A binder for this nonstructural protein from Bacteroidales faced a mixed chemical problem. The site combined aromatic and aliphatic side chains, many of them on strands, with loops and scattered charges. A partner had to cover the nonpolar surface while compensating any polar groups that it cut off from water.

Target sequence: MSKIKFVVFNEYALGYIMPEQPDTVYTLADSVLRGVSRTMAPYYIGAYDTVRLANRQDFENFRVVFDGYDNTEVYEFDPD

The starting design, an 81-residue minibinder: NLDLEGLPDDYTVIFAEGPSSVLSFVKVKRNSEEAKRKARRVARIIFERNPHIEEVVALLLDQEGDFLNREEFYRWDVLNN

Modelled complex:
């Protein structure tokens, strides 16, 4: 399986994991930093971090517009 | 919201809040220089239509939807070159 995963990192960052870098979360929105772009500064998953699949409510809560809910052949997320 | 008029068949997923970035999905035949140029052209259209976007990330996918590569494009870099 080689699809990206949309995830919530430690409940404060919405991001994605590339299949070739399973320990790295690139951010889409980070409530700690309030909208600073994270495409150049990812989080690295450590022993104390939590990672779960993102759902539709997470995209809404982080105020990320996402039009791809019906395109599950491209990425993984929790569809509700 | 993003203005996506003029984009090719490939789909773009919109991502939040300033200094604003966009995550786009770009279908390509293979991970190649042509694929990177296609992704850059998509990024250029997004930048031209959306003055508030500073960064476009392109996730390159093959025709079956499998992940190939990630490219980053920055507004000043794309619009000035």
């Amino acid at each position: 399986m080689s699809k990206i995963k949309f995830v919530v990192f430690n409940e404060y960052a919405l991001g994605y994991i590339m299949p070739e870098q399973p320990d790295t979360v690139y951010t889409l929105a980070d409530s700690v930093l309030r909208g600073v772009s994270r495409t150049m500064a990812p989080y690295y998953i450590g022993a104390y971090d939590t990672v779960r699949l993102a759902n539709r409510q997470d995209f809404e809560n982080f105020r990320v517009v996402f039009d791809g809910y019906d395109n599950t052949e491209v990425y993984e997320f929790d569809p509700d | 919201n993003l203005d996506l008029e003029g984009l090719p068949d490939d789909y773009t997923v919109i991502f939040a809040e300033g200094p604003s970035s966009v995550l786009s999905f770009v279908k390509v035949k293979r991970n190649s220089e042509e694929a990177k140029r296609k992704a850059r052209r998509v990024a250029r259209i997004i930048f031209e239509r959306n003055p508030h976007i500073e960064e476009v990330v392109a996730l390159l996918l093959d025709q079956e939807g499998d992940f190939l590569n990630r490219e980053e494009f920055y507004r000043w870099d794309v619009l000035n070159n």

All structures and outcomes described here came from computation, and none was measured in an experiment. Each mutant was made from, and compared with, the best design up to that point, called the template.

## Mutant 1: Arg70Ile

Arg70, on the binder's fourth strand, hydrogen-bonded to target Tyr16 and lay against target Met18 and Tyr26. Its replacement by isoleucine was predicted to destabilize the complex severely. The mutant could not be placed reliably on the target, perhaps because a short, branched hydrocarbon offered neither arginine's reach nor its hydrogen bond.

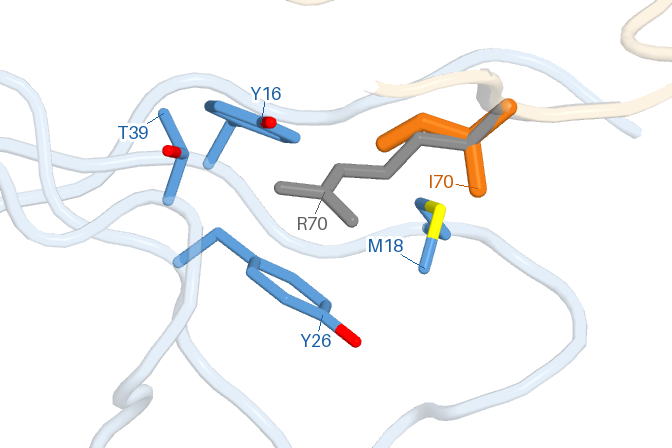
Arg70Ile laid onto the template's pose, with the old side chain in gray, the new one in orange, and target Tyr16, Met18, Tyr26 and Thr39 in blue. Each close-up shows one of several predicted models, with close polar atoms joined by dashes; the discussion ignores those that don't recur across predictions.

## Mutant 2: Arg70Glu

Arg70Glu reversed the charge of the same binder residue, beside target Tyr16, Met18 and Tyr26. The calculation strongly disfavored it and gave no dependable binding geometry. Glutamate, though polar, is shorter and cannot donate a side-chain hydrogen bond, which probably made it a poor substitute.

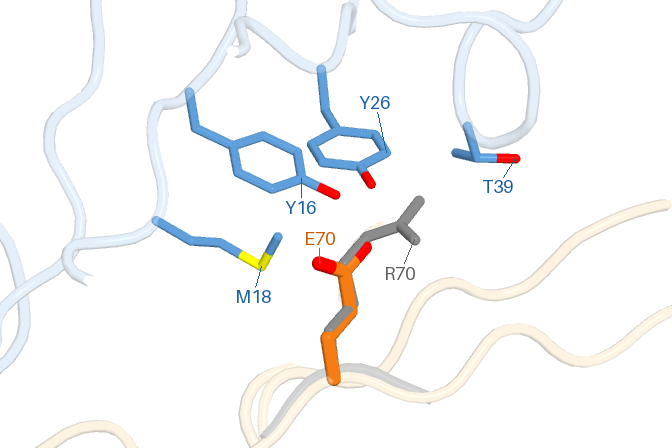
Arg70Glu superimposed on the template's pose, near target Tyr16, Met18 and Tyr26.

## Mutant 3: Phe67Glu

In a binder loop, Phe67 made a backbone hydrogen bond with target Ser2 and rested on target Ile4, Met18 and Pro19. Phe67Glu was heavily disfavored by the calculation. The arrangement of the partners became uncertain, plausibly because of the cost of pressing a carboxylate against a nonpolar patch.

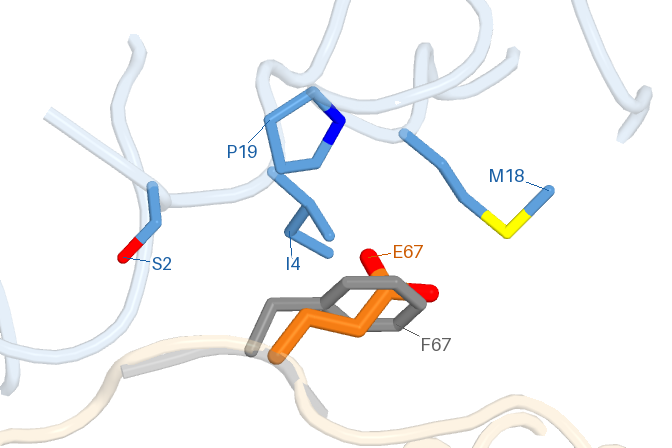
Phe67Glu laid onto the template's pose, with target Ser2, Ile4, Met18 and Pro19.

## Mutant 4: Leu61Asp

Leu61Asp placed an acid on the binder's third strand, where leucine had met target Val74. It was predicted to destabilize the complex. Aspartate found no lasting partner and the binder shifted, so that its Phe67 lost the bond to target Ser2 and the contact with Ile4. Binder Leu59 traded target Tyr16 for Met18, and binder Leu68 reached target Ile4. A small hydrophobic contact had apparently helped to keep its neighbors aligned.

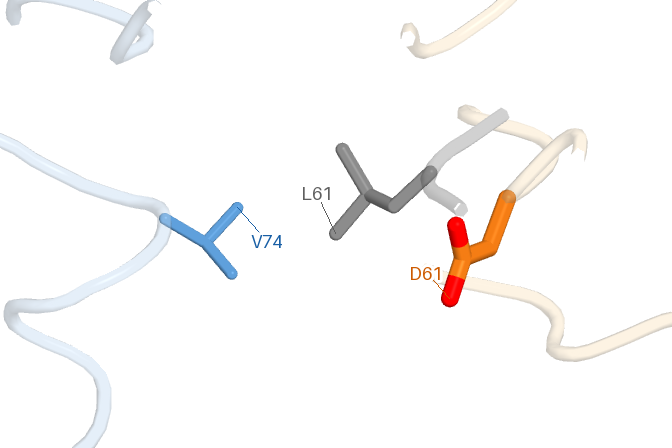
Leu61Asp beside target Val74.

## Mutant 5: Val13Ala

Val13, on the binder's first strand, only grazed target Val65 and Asp67. Trimming it to alanine left the predicted stability essentially unchanged, and valine was kept. Alanine still brushed target Asp67, suggesting that the extra bulk had contributed little.

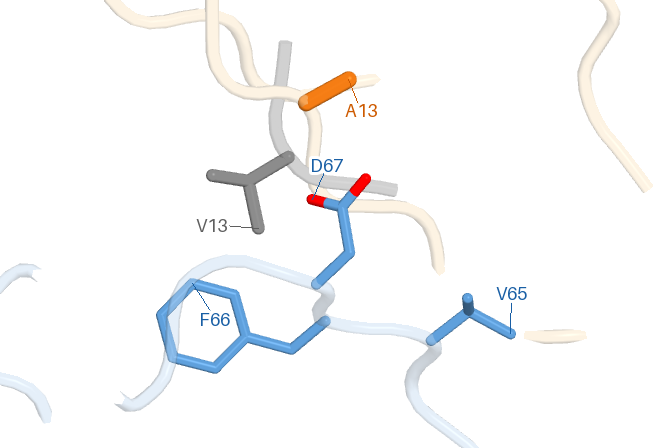
Val13Ala with target Val65, Phe66 and Asp67.

## Mutant 6: Phe67Thr

Phe67Thr removed the binder ring that covered target Ile4, Met18 and Pro19. The calculation was indifferent, and the template stood. Threonine preserved the backbone bond to target Ser2 and the contact with Ile4, while binder Leu59 picked up target Met18. The ring thus seemed dispensable, and glutamate's penalty more likely arose from its charge.

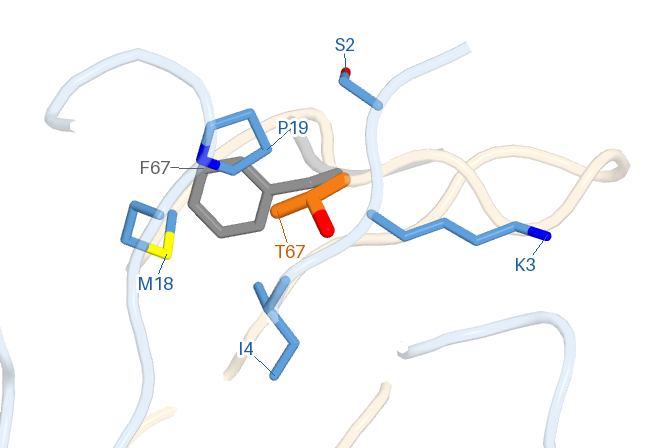
Phe67Thr among target Ser2, Ile4, Met18 and Pro19.

## Mutant 7: Asn1Gln

Asn1Gln lengthened the binder's first residue, which had no persistent contact with the target. It was neither favored nor disfavored by the calculation and was not adopted. Glutamine was equally unengaged, as might be expected at a chain end.

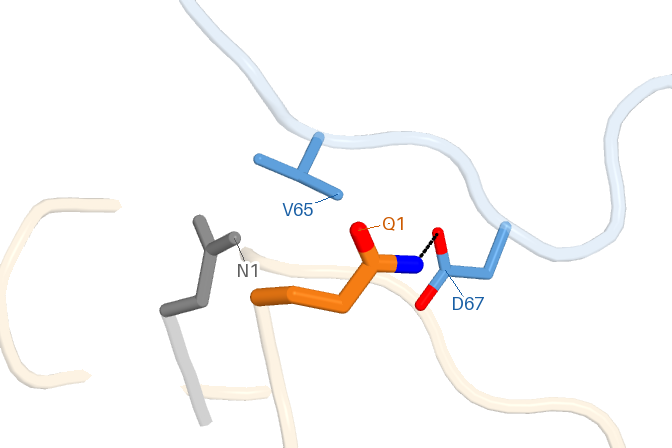
Asn1Gln shown with target Val65 and Asp67.

## Mutant 8: Arg70Ser

Arg70Ser put a small hydroxyl side chain where the binder's arginine had reached target Tyr16, Met18 and Tyr26. A large destabilization was predicted, and no trustworthy placement emerged. Serine can donate a hydrogen bond, but it was presumably too short to span the gap or cover the surrounding surface.

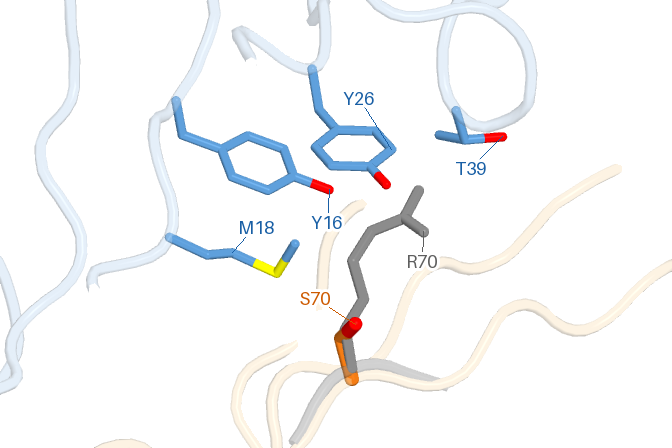
Arg70Ser overlaid on the template's pose, near target Tyr16, Met18 and Tyr26.

## Mutant 9: Phe15Tyr

Phe15, on the binder's first strand, made only glancing contact with target Val64, Val65 and Phe66. Phe15Tyr, which added a hydroxyl, was predicted to stabilize the complex, and this mutant became the template.

Tyrosine settled against target Val65 and formed a backbone hydrogen bond with it, while binder Glu17 gained a similar bond to target Arg63. Since these bonds joined main chain to main chain, the hydroxyl probably acted indirectly, by seating the binder's strand more closely along the target's.

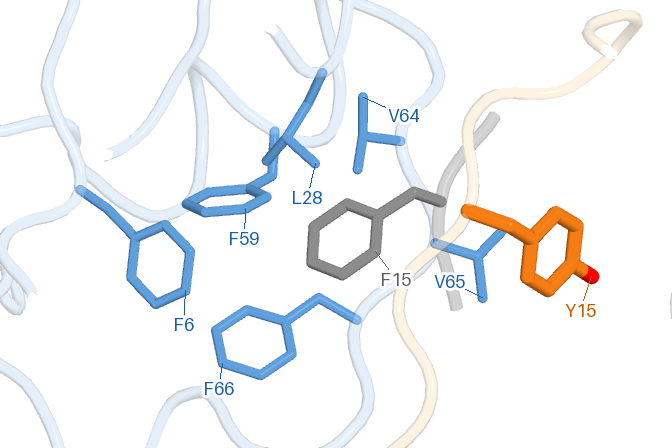
Phe15Tyr with target Phe6, Leu28, Phe59, Val64, Val65 and Phe66.

## Mutant 10: Leu79Glu

Leu79Glu introduced a charge into the binder's second helix, at a residue with no sustained target contact. The calculation disfavored it relative to the new template. Glutamate did not engage the target either, so the contacts offered no explanation, although an effect on the binder's own fold was possible.

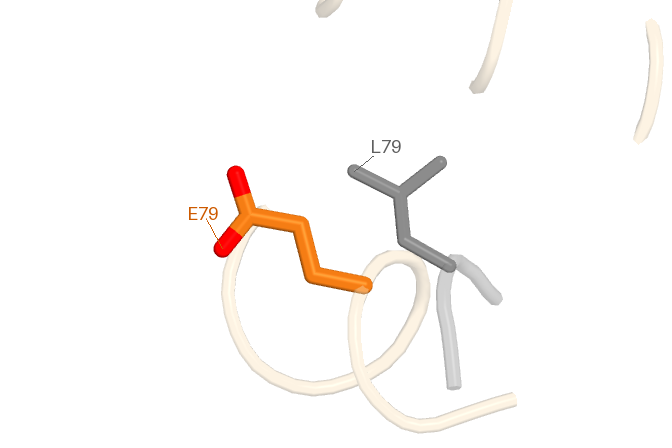
Leu79Glu, with no target residue near enough to be drawn.

## Mutant 11: Asp66Asn

Binder Asp66 sat in a loop, in light contact with target Ser2 and Lys3. Converting it to asparagine was predicted to destabilize the complex. The amide leaned on target Met1, but may have forfeited an attraction between the acid and the positive charge of target Lys3.

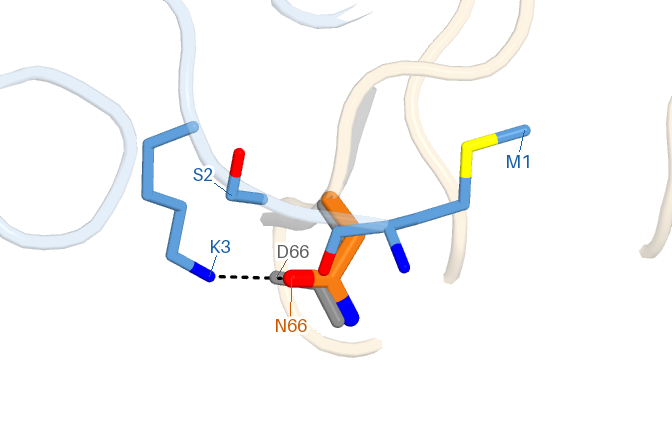
Asp66Asn beside target Met1, Ser2 and Lys3.

## Mutant 12: Asp66His

Asp66His exchanged the same binder acid, next to target Ser2 and Lys3, for an imidazole ring. This replacement was strongly disfavored by the calculation. Histidine kept only a faint contact with target Ser2. Like asparagine it lacked the negative charge, and its bulk may have added a poor fit to the loop.

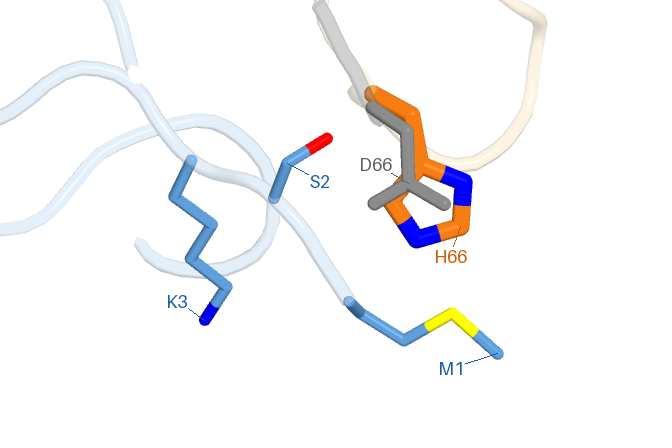
Asp66His beside target Met1, Ser2 and Lys3.

## Mutant 13: Pro19Gly

The binder's own Pro19, in the loop after its first strand, skimmed target Ser37. The calculation favored Pro19Gly, which joined Phe15Tyr in the template. Glycine had no regular target contact, but nearby binder Glu17 now lay against target Arg63. Releasing proline's constraint on the backbone probably let the loop adjust to the target.

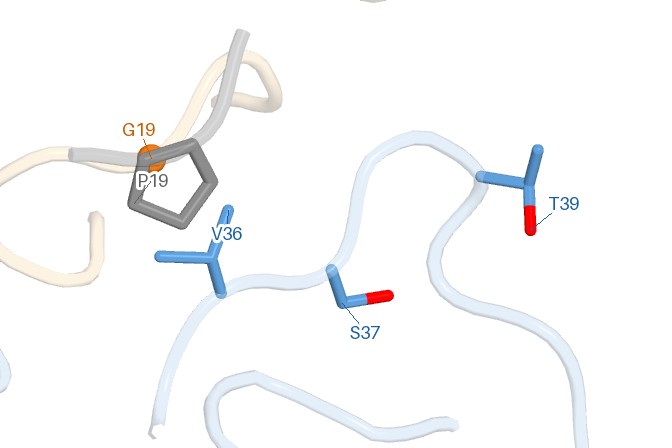
Pro19Gly near target Val36, Ser37 and Thr39.

## Mutant 14: Tyr11Phe

Tyr11, in a binder loop, hydrogen-bonded to target Asp67, covered Asp67 and Gly68, and paired its backbone with that of target Tyr69. Removing its hydroxyl by Tyr11Phe was predicted to destabilize the complex. Phenylalanine retained only marginal contact with target Asp67 and Tyr69, implying that the hydroxyl had tethered the whole residue in place.

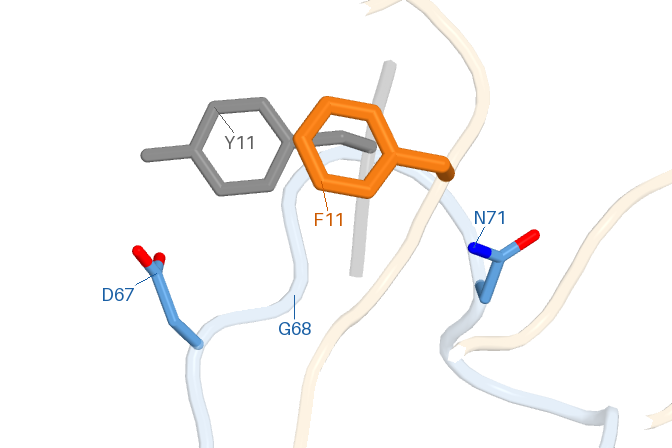
Tyr11Phe with target Asp67, Gly68 and Asn71.

## Mutant 15: Lys27Ser

Lys27Ser shortened a residue on the binder's second strand that just reached target Asn71 and Val74. The mutant was disfavored by the calculation. Serine held no contact of its own, and binder Tyr11 lost its hydrogen bond to target Asp67 along with its packing against Asp67 and Gly68. Lysine may therefore have helped to position that tyrosine.

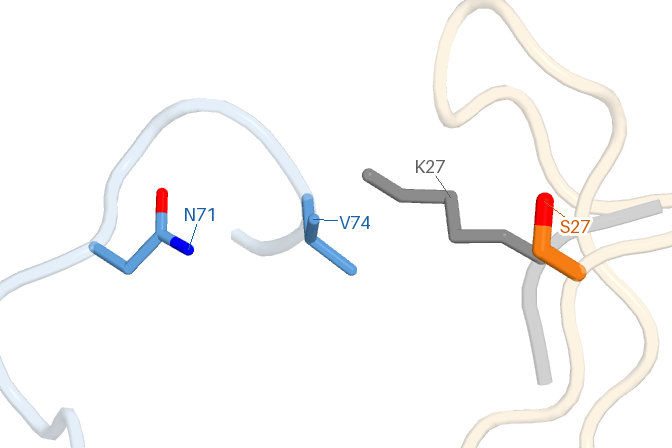
Lys27Ser near target Asn71 and Val74.

## Mutant 16: Phe25Ile

Phe25, also on the binder's second strand, nestled among target Ile4, Phe6, Val74 and Tyr75. With isoleucine in its place, the complex was predicted to be less stable. Of these partners only Tyr75 remained, and a new hydrogen bond from the backbone of binder Glu64 to target Lys3 did not compensate. A broad ring seemed to span this hydrophobic cluster better than a compact, branched chain.

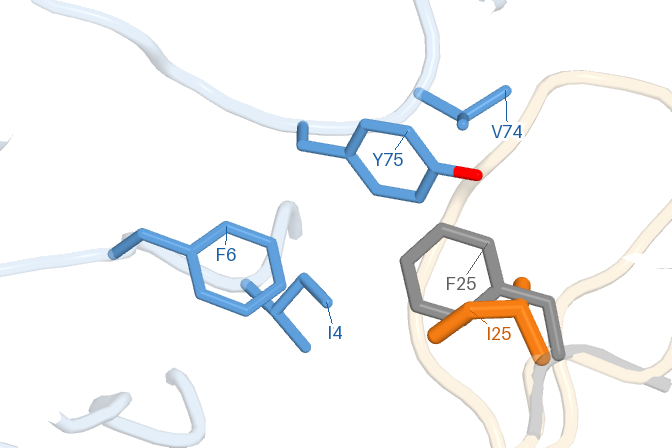
Phe25Ile among target Ile4, Phe6, Val74 and Tyr75.

## Mutant 17: Arg70Leu

Arg70Leu offered leucine in place of the binder arginine that bonded to target Tyr16 and touched Met18 and Tyr26. The calculation disfavored it. Leucine kept only the contact with target Met18, again suggesting a need for both length and a hydrogen-bonding tip. The penalty was milder than for the other replacements here, but the template had changed, so the difference could not be assigned to leucine alone.

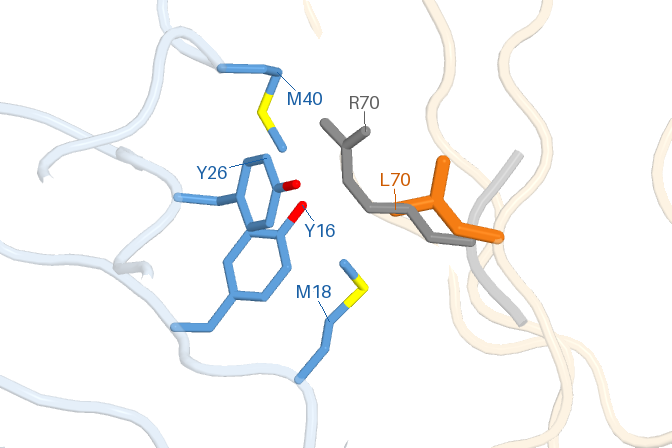
Arg70Leu with target Tyr16, Met18, Tyr26 and Met40.

## The design and its interface

The best design of the series was Phe15Tyr/Pro19Gly, which the calculation favored over the start by a wide margin.

Its sequence: NLDLEGLPDDYTVIYAEGGSSVLSFVKVKRNSEEAKRKARRVARIIFERNPHIEEVVALLLDQEGDFLNREEFYRWDVLNN

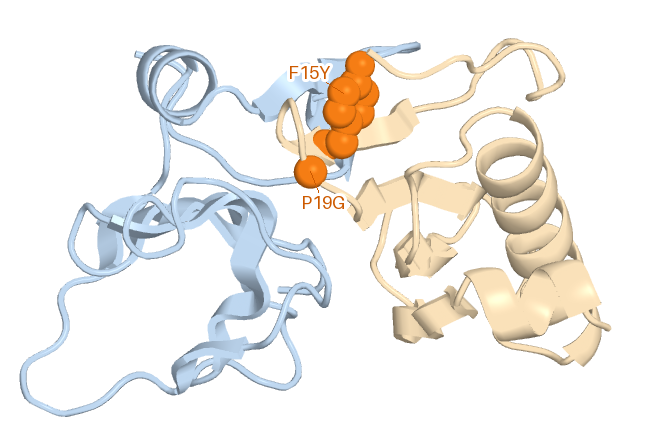
The whole final complex, with the target in pale blue, the binder in pale orange, and the Phe15Tyr/Pro19Gly positions as orange spheres.

The predictions favored a binder that combined backbone pairing with a hydrophobic face. Binder Tyr11, Val13, Tyr15 and Glu17 made main-chain hydrogen bonds with target Tyr69, Asp67, Val65 and Arg63, respectively, and Glu17 also formed a salt bridge with that arginine. This edge of the binder was best served by tyrosines at 11 and 15, a flexible glycine at 19 and a supporting lysine at 27.

On the binder's hydrophobic face, the calculation preferred an aromatic ring at 25 and a nonpolar side chain at 61, while Ile14, Leu23, Val57 and Leu59 supplied packing that was not varied. It also preferred the long, hydrogen-bonding arginine at 70 and an acid at 66. Position 67 accepted either phenylalanine or threonine, each of which kept the backbone bond to target Ser2.

By these predictions, the changes to avoid in the binder were acids facing nonpolar surface at 61 or 67, glutamate at 79, and the loss of Arg70, Asp66, Lys27, the Phe25 ring or the Tyr11 hydroxyl.